Mutations in a minibinder against a Cohaesibacter Ap4A hydrolase

The target was diadenosine tetraphosphate (Ap4A) hydrolase from Cohaesibacter.

Target sequence: MVEFTLDPQLKADSLPLAELKLCTVRLMNDSNFPWLVMIPQIAGAEELIDLTPKDQHRLTDEIARVSKVLQAETGCDKLNVASLGNQVRQLHIHVIARFEGDAAWAGPIWGKMPARPYEKASACTLIERIAAALL

Starting binder sequence: SDDGATPEEDAIEAQFSRDLQALIRKLEGKGDKSPGDKRAIRRSKILVRMIEEQDSDLFQVFAARQAKRPGVNPEFKKILERFLASMKAAKARQ

Nothing here rests on binding measurements; all structures and effects are computed predictions.

The first variant combined Arg49→Glu, Arg65→Lys and Arg69→Tyr. In the starting binder, Arg49 in helix 2 lay against target Pro16 and paired with Glu19. Binder Arg65 in helix 3 touched target Cys124 and hydrogen-bonded to Thr125, while loop residue Arg69 formed a salt bridge with target Glu128. Predicted affinity following these mutations turned out lower, so the starting design remained the parent, the best design so far. The variant could not be placed reliably on the target. Repulsion between the new Glu49 and target Glu19 was a plausible cause, though not an isolated one.

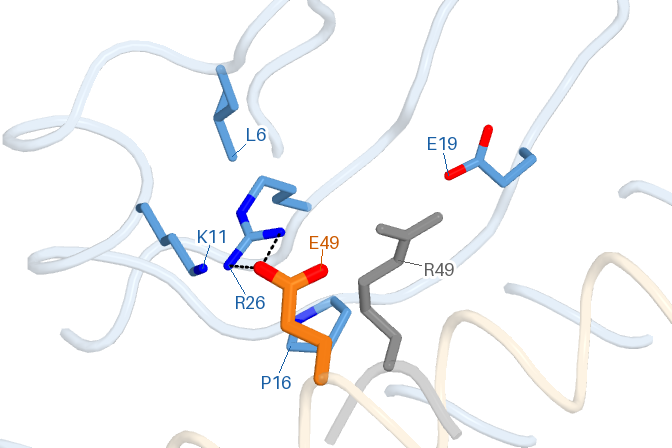
Arg49→Glu near target Pro16, Glu19 and Arg26, with the old side chain gray, the new one orange and target residues blue. Here and below, any dashes link polar atoms that lie close in one sampled model; a bond that most other predictions lack is treated as absent in the text.

Arg49→Glu was next joined by Met50→Arg and Val61→Met. Like Arg49, binder Met50 rested on target Pro16, while Val61 in helix 3 met target Lys120 and Cys124. Were the binder to take on these mutations, the expected result would be a loss of binding. No dependable bound arrangement emerged. Besides reversing the charge facing target Glu19, the variant put a charge at a nonpolar contact, and either could have contributed.

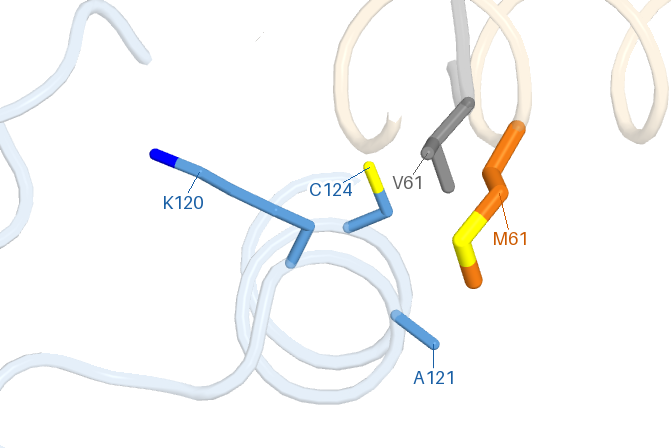
Val61→Met beside target Lys120, Ala121 and Cys124, with the variant superimposed on the parent's pose.

Another variant carried Asp55→Ile, Asp57→Pro and Val61→Arg. Binder Asp55, in the loop before helix 3, formed a salt bridge with target Lys120, which binder Asp57 and Val61 also touched. According to the structural model, the mutations decreased binding. The variant's position on the target was uncertain. Removing two acids and adding a base near a lysine was probably unfavorable, and proline may also have disturbed the helix.

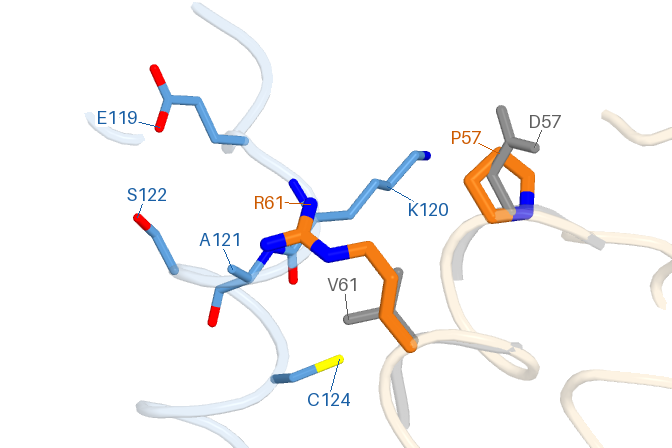
Val61→Arg and Asp57→Pro near target Glu119, Lys120 and Cys124, with the variant overlaid on the parent's pose.

Lys26→Ala in helix 1 was tried with Arg42→Val and Arg43→Ala in helix 2. Of the original residues, only Arg42 consistently touched the target, at Ala131, Ala132 and Leu135. Computed affinity turned out much higher, and this variant became the parent. Val42 kept the contact with target Leu135, while neither new alanine made a lasting contact. A small hydrocarbon side chain may have suited this nonpolar patch better than arginine, although reduced positive charge or the helix preference of alanine could also have mattered.

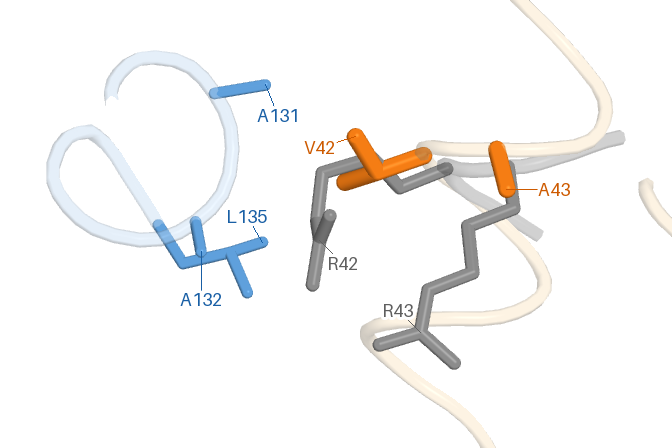
Arg42→Val and Arg43→Ala with target Ala131, Ala132 and Leu135.

The next mutations were Ile46→Val, Asp57→Glu and Leu58→Tyr. Binder Ile46 in helix 2 lay against target Leu17; in helix 3, Asp57 touched target Lys120, and Leu58 touched target Leu15 and Lys120. Adopting this set would be expected to cause a large loss of binding, and the parent was kept. Val46 met target Ile127 instead of Leu17, Glu57 gained a salt bridge to target Lys120, and Tyr58 retained the leucine's partners. Binder Val42 and Arg69 picked up contacts, but Arg65 lost its hold on target Cys124 and Glu128. Shrinking one hydrophobic residue while enlarging another may have shifted the seating of the helices.

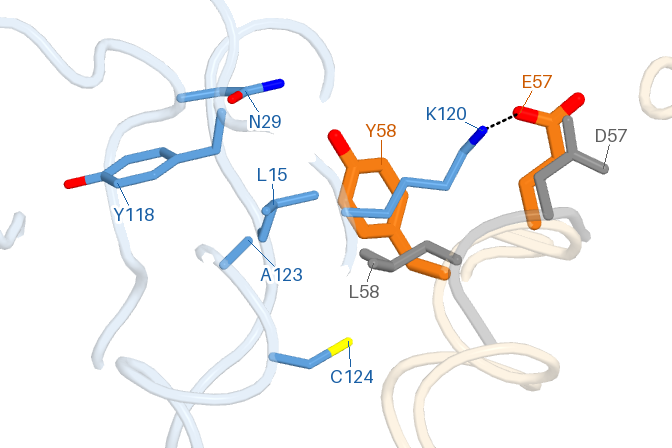
Leu58→Tyr and Asp57→Glu near target Leu15, Lys120 and Cys124.

Asp55→Trp was made alone. In this parent, the loop aspartate no longer had a persistent partner on the target. In the model, the mutation greatly increased binding, and it was carried forward. Trp55 settled against target Leu15. Its broad ring probably extended the hydrophobic interface, covering surface that a short, charged side chain could not use.

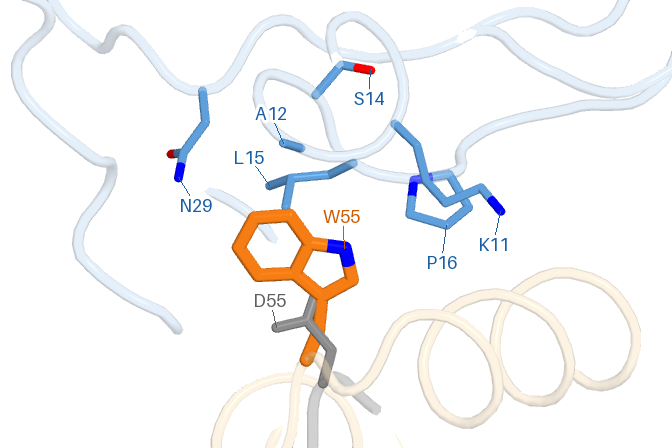
Asp55→Trp with target Lys11, Ala12, Leu15 and Asn29.

Ile46→Asp changed a helix 2 residue that now touched both Leu17 and Ile127 of the target. Predicted affinity following this mutation was much lower. No trustworthy complex was obtained. The likely reason was the cost of stripping water from a carboxylate and placing it among hydrocarbon side chains that offered no compensating charge.

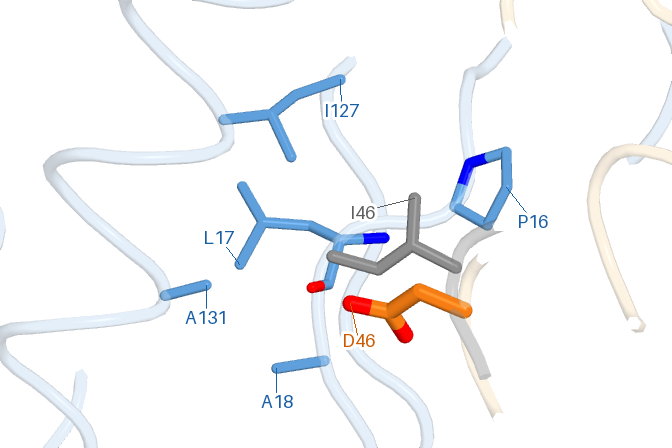
Ile46→Asp near target Pro16, Leu17 and Ile127.

Ala26→Lys, restoring the starting residue, was combined with Arg39→Trp in helix 2 and Asp57→Glu. Binder Ala26 and Arg39 had no regular contact with the target, while Asp57 leaned on target Lys120. Were the binder to acquire these mutations, the predicted result would be improved binding, and the variant became the parent. Trp39 spread across target Glu128, Ala131 and Ala132, Glu57 formed a salt bridge with target Lys120, and Lys26 stayed out of contact. The small target alanines plausibly left room for a flat ring, and the longer acid may have reached the lysine's charge more easily. Their contributions could not be separated.

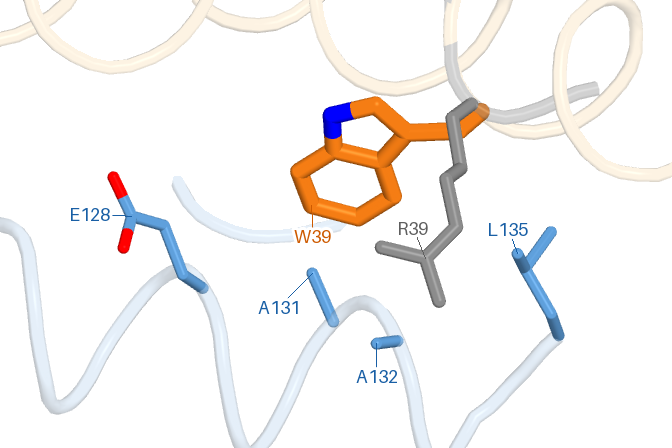
Arg39→Trp with target Glu128, Ala131, Ala132 and Leu135.

Glu53→Lys reversed a charge in helix 2, where the glutamate touched target Lys11 and formed a salt bridge with target Arg26. According to the model, this sharply decreased binding. Lys53 still touched target Lys11, but the salt bridge was gone. An attraction had probably given way to repulsion at this basic patch.

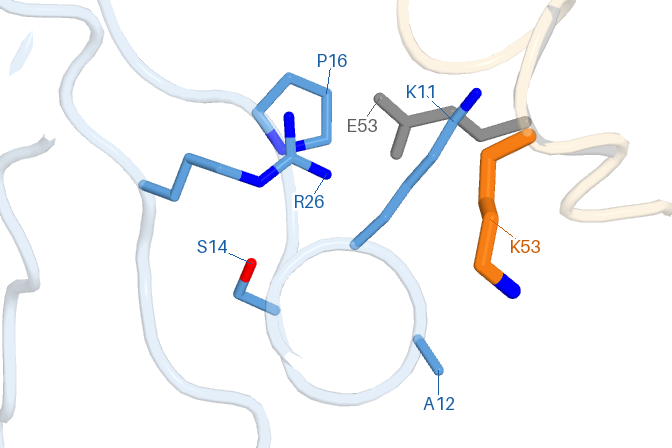
Glu53→Lys near target Lys11, Pro16 and Arg26.

Arg69→Val altered a binder loop residue that by now only grazed target Glu128 and Ala132. Computed affinity turned out about the same, and the mutation was not retained. Val69 made no sustained contact, suggesting that the arginine's glancing interactions contributed little in this parent.

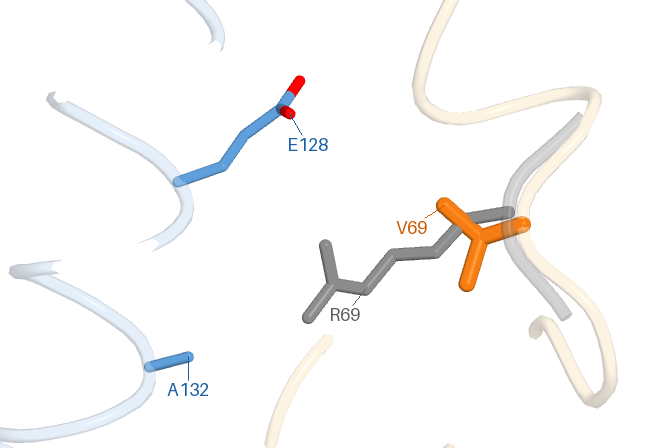
Arg69→Val with target Glu128 and Ala132.

Gly29→Ala, Asp32→Asn and Val61→Glu came together. Binder Gly29 in helix 1 and Asp32 in the following loop did not engage the target, whereas Val61 lay on target Lys120 and Cys124. Taking on these mutations would be expected to make little difference to binding, and the parent stood. Ala29 and Asn32 stayed clear of the interface, while Glu61 kept the valine's contacts and added target Ala121. The neighboring target lysine may have made an acid tolerable here.

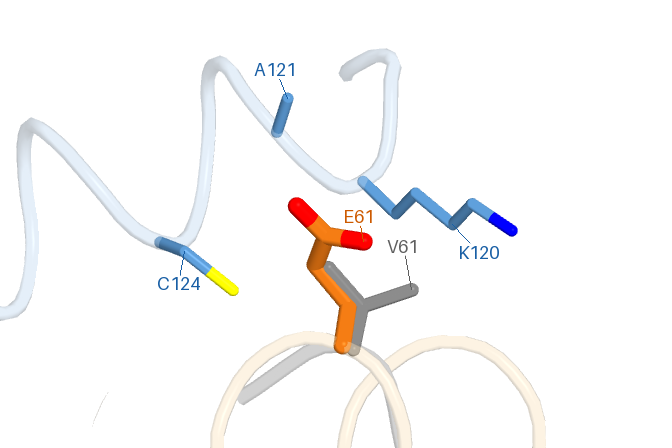
Val61→Glu beside target Lys120, Ala121 and Cys124.

Asp3→Ser, near the binder's amino terminus, was combined with Ser86→Asp and Met87→Ile in helix 4. None of the original residues had a stable target contact. The model indicated that binding was essentially unaffected, and the mutations were not kept. The replacements also lacked contacts, which probably explained their small influence.

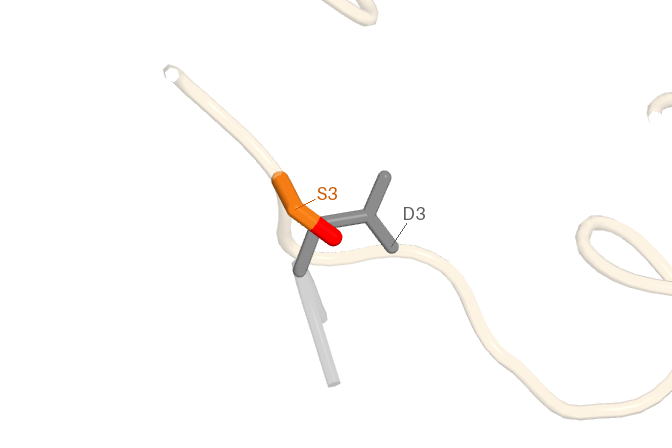
Asp3→Ser, with no target residue near enough to be shown.

Another variant comprised Trp39→Lys, Arg65→Leu and Arg69→Ser. Binder Trp39 covered target Glu128, Ala131 and Ala132, and Arg69 brushed the same area. Binder Arg65 touched target Cys124, hydrogen-bonded to Thr125 and paired with Glu128. Predicted affinity following these mutations was lower. Lys39 and Ser69 found no steady partners, and Leu65 only skimmed target Ala121 and Cys124. Elsewhere, binder Ile46 exchanged target Leu17 for Ile127, while binder Glu53 and Leu58 gained contacts. Since Arg69 had been dispensable alone, the loss probably arose at position 39, position 65 or both.

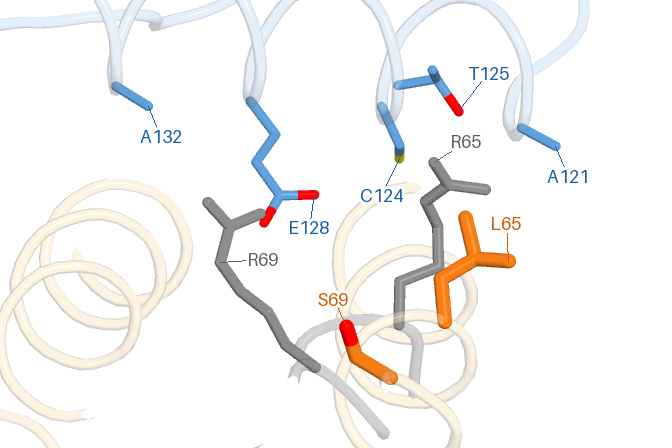
Arg65→Leu and Arg69→Ser near target Cys124, Thr125 and Glu128.

Phe62→Ile replaced a helix 3 ring that rested against target Cys124 and Glu128. Were the binder to adopt it, the modelled result would be a large loss of binding. Ile62 reached only target Cys124. Binder Trp39 also lost target Glu128, Val61 lost target Lys120, and Arg49 came close to the similarly charged target Arg26. These scattered changes suggested that the phenylalanine helped seat both helices in a way the shorter, branched isoleucine could not.

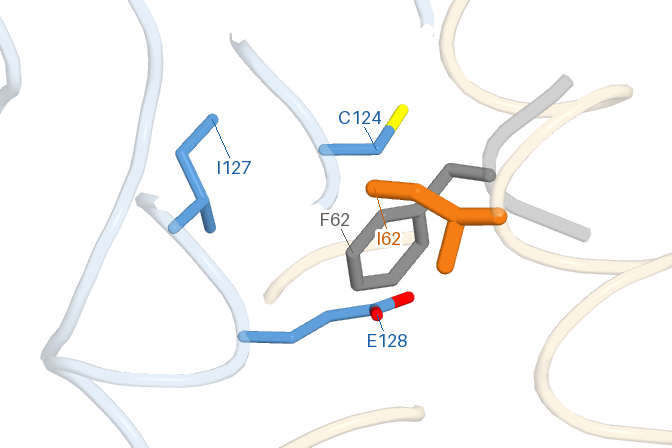
Phe62→Ile with target Cys124, Ile127 and Glu128.

Val42→Lys was combined with Glu53→Tyr and Val61→Met. In the parent, Val42 lightly touched target Ala131 and Leu135, Glu53 engaged target Lys11 and Arg26, and Val61 met target Lys120 and Cys124. According to the structural model, the set greatly decreased binding. No bound orientation could be assigned with confidence. Loss of the acid facing target Arg26 was a likely contributor, as with Glu53→Lys, though the other mutations may have added to the effect.

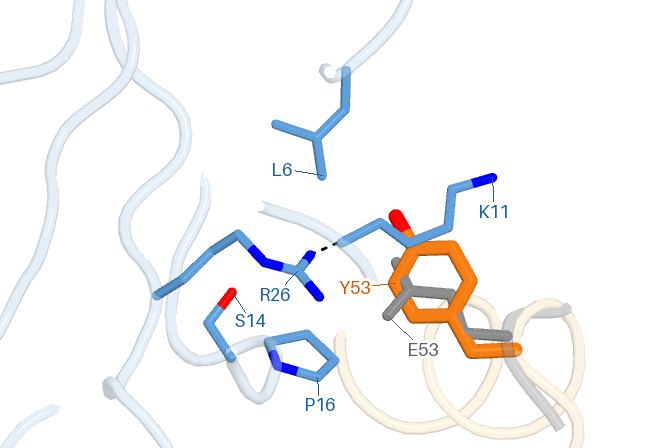
Glu53→Tyr near target Lys11, Pro16 and Arg26.

Ile46→Tyr placed an aromatic ring where the binder's isoleucine touched target Leu17. Computed affinity turned out much lower. Tyr46 contacted target Pro16, Leu17 and Ile127 and hydrogen-bonded to the Pro16 backbone, while binder Met50 lost its contact with that proline. The added contacts did not explain the result; the larger ring may have crowded a site that isoleucine already fitted.

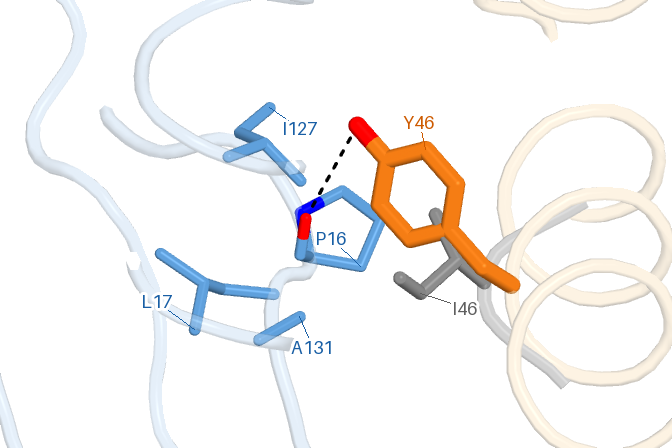
Ile46→Tyr with target Pro16, Leu17, Ile127 and Ala131.

The best design overall carried Arg39→Trp, Arg42→Val, Arg43→Ala, Asp55→Trp and Asp57→Glu, with position 26 back at lysine. It was predicted to bind far better than the starting design, and its interface was modelled with confidence.

Final binder sequence: SDDGATPEEDAIEAQFSRDLQALIRKLEGKGDKSPGDKWAIVASKILVRMIEEQWSELFQVFAARQAKRPGVNPEFKKILERFLASMKAAKARQ

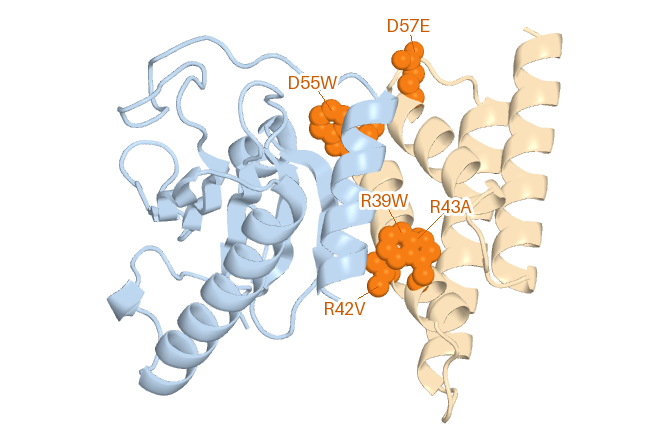
The whole final complex, with the target pale blue, the binder pale orange and side chains that differ from the start as orange spheres.

The predictions favored a closely fitted hydrophobic interface built from binder helices 2 and 3 and the loop between them. Isoleucine at 46 against target Leu17, phenylalanine at 62 against target Cys124 and Glu128, and tryptophan at 55 against target Leu15 were each supported by single mutations. Tryptophan at 39 and valine at 42, near target Ala131, were favored only within combinations. Binder Met50, Leu58 and Val61 completed the packing, with glutamate apparently tolerated at 61.

Around this surface, the predictions favored complementary charges, most clearly Glu53 opposite target Arg26. Less direct evidence supported Arg49 opposite target Glu19, Glu57 opposite target Lys120, and Arg65 beside target Thr125 and Glu128. They weighed against aspartate or a bulky tyrosine at 46, exchanging the ring at 62 for isoleucine, and reversing or removing the charge at 53. Replacing Arg69 or mutating the binder's distant ends offered no predicted gain.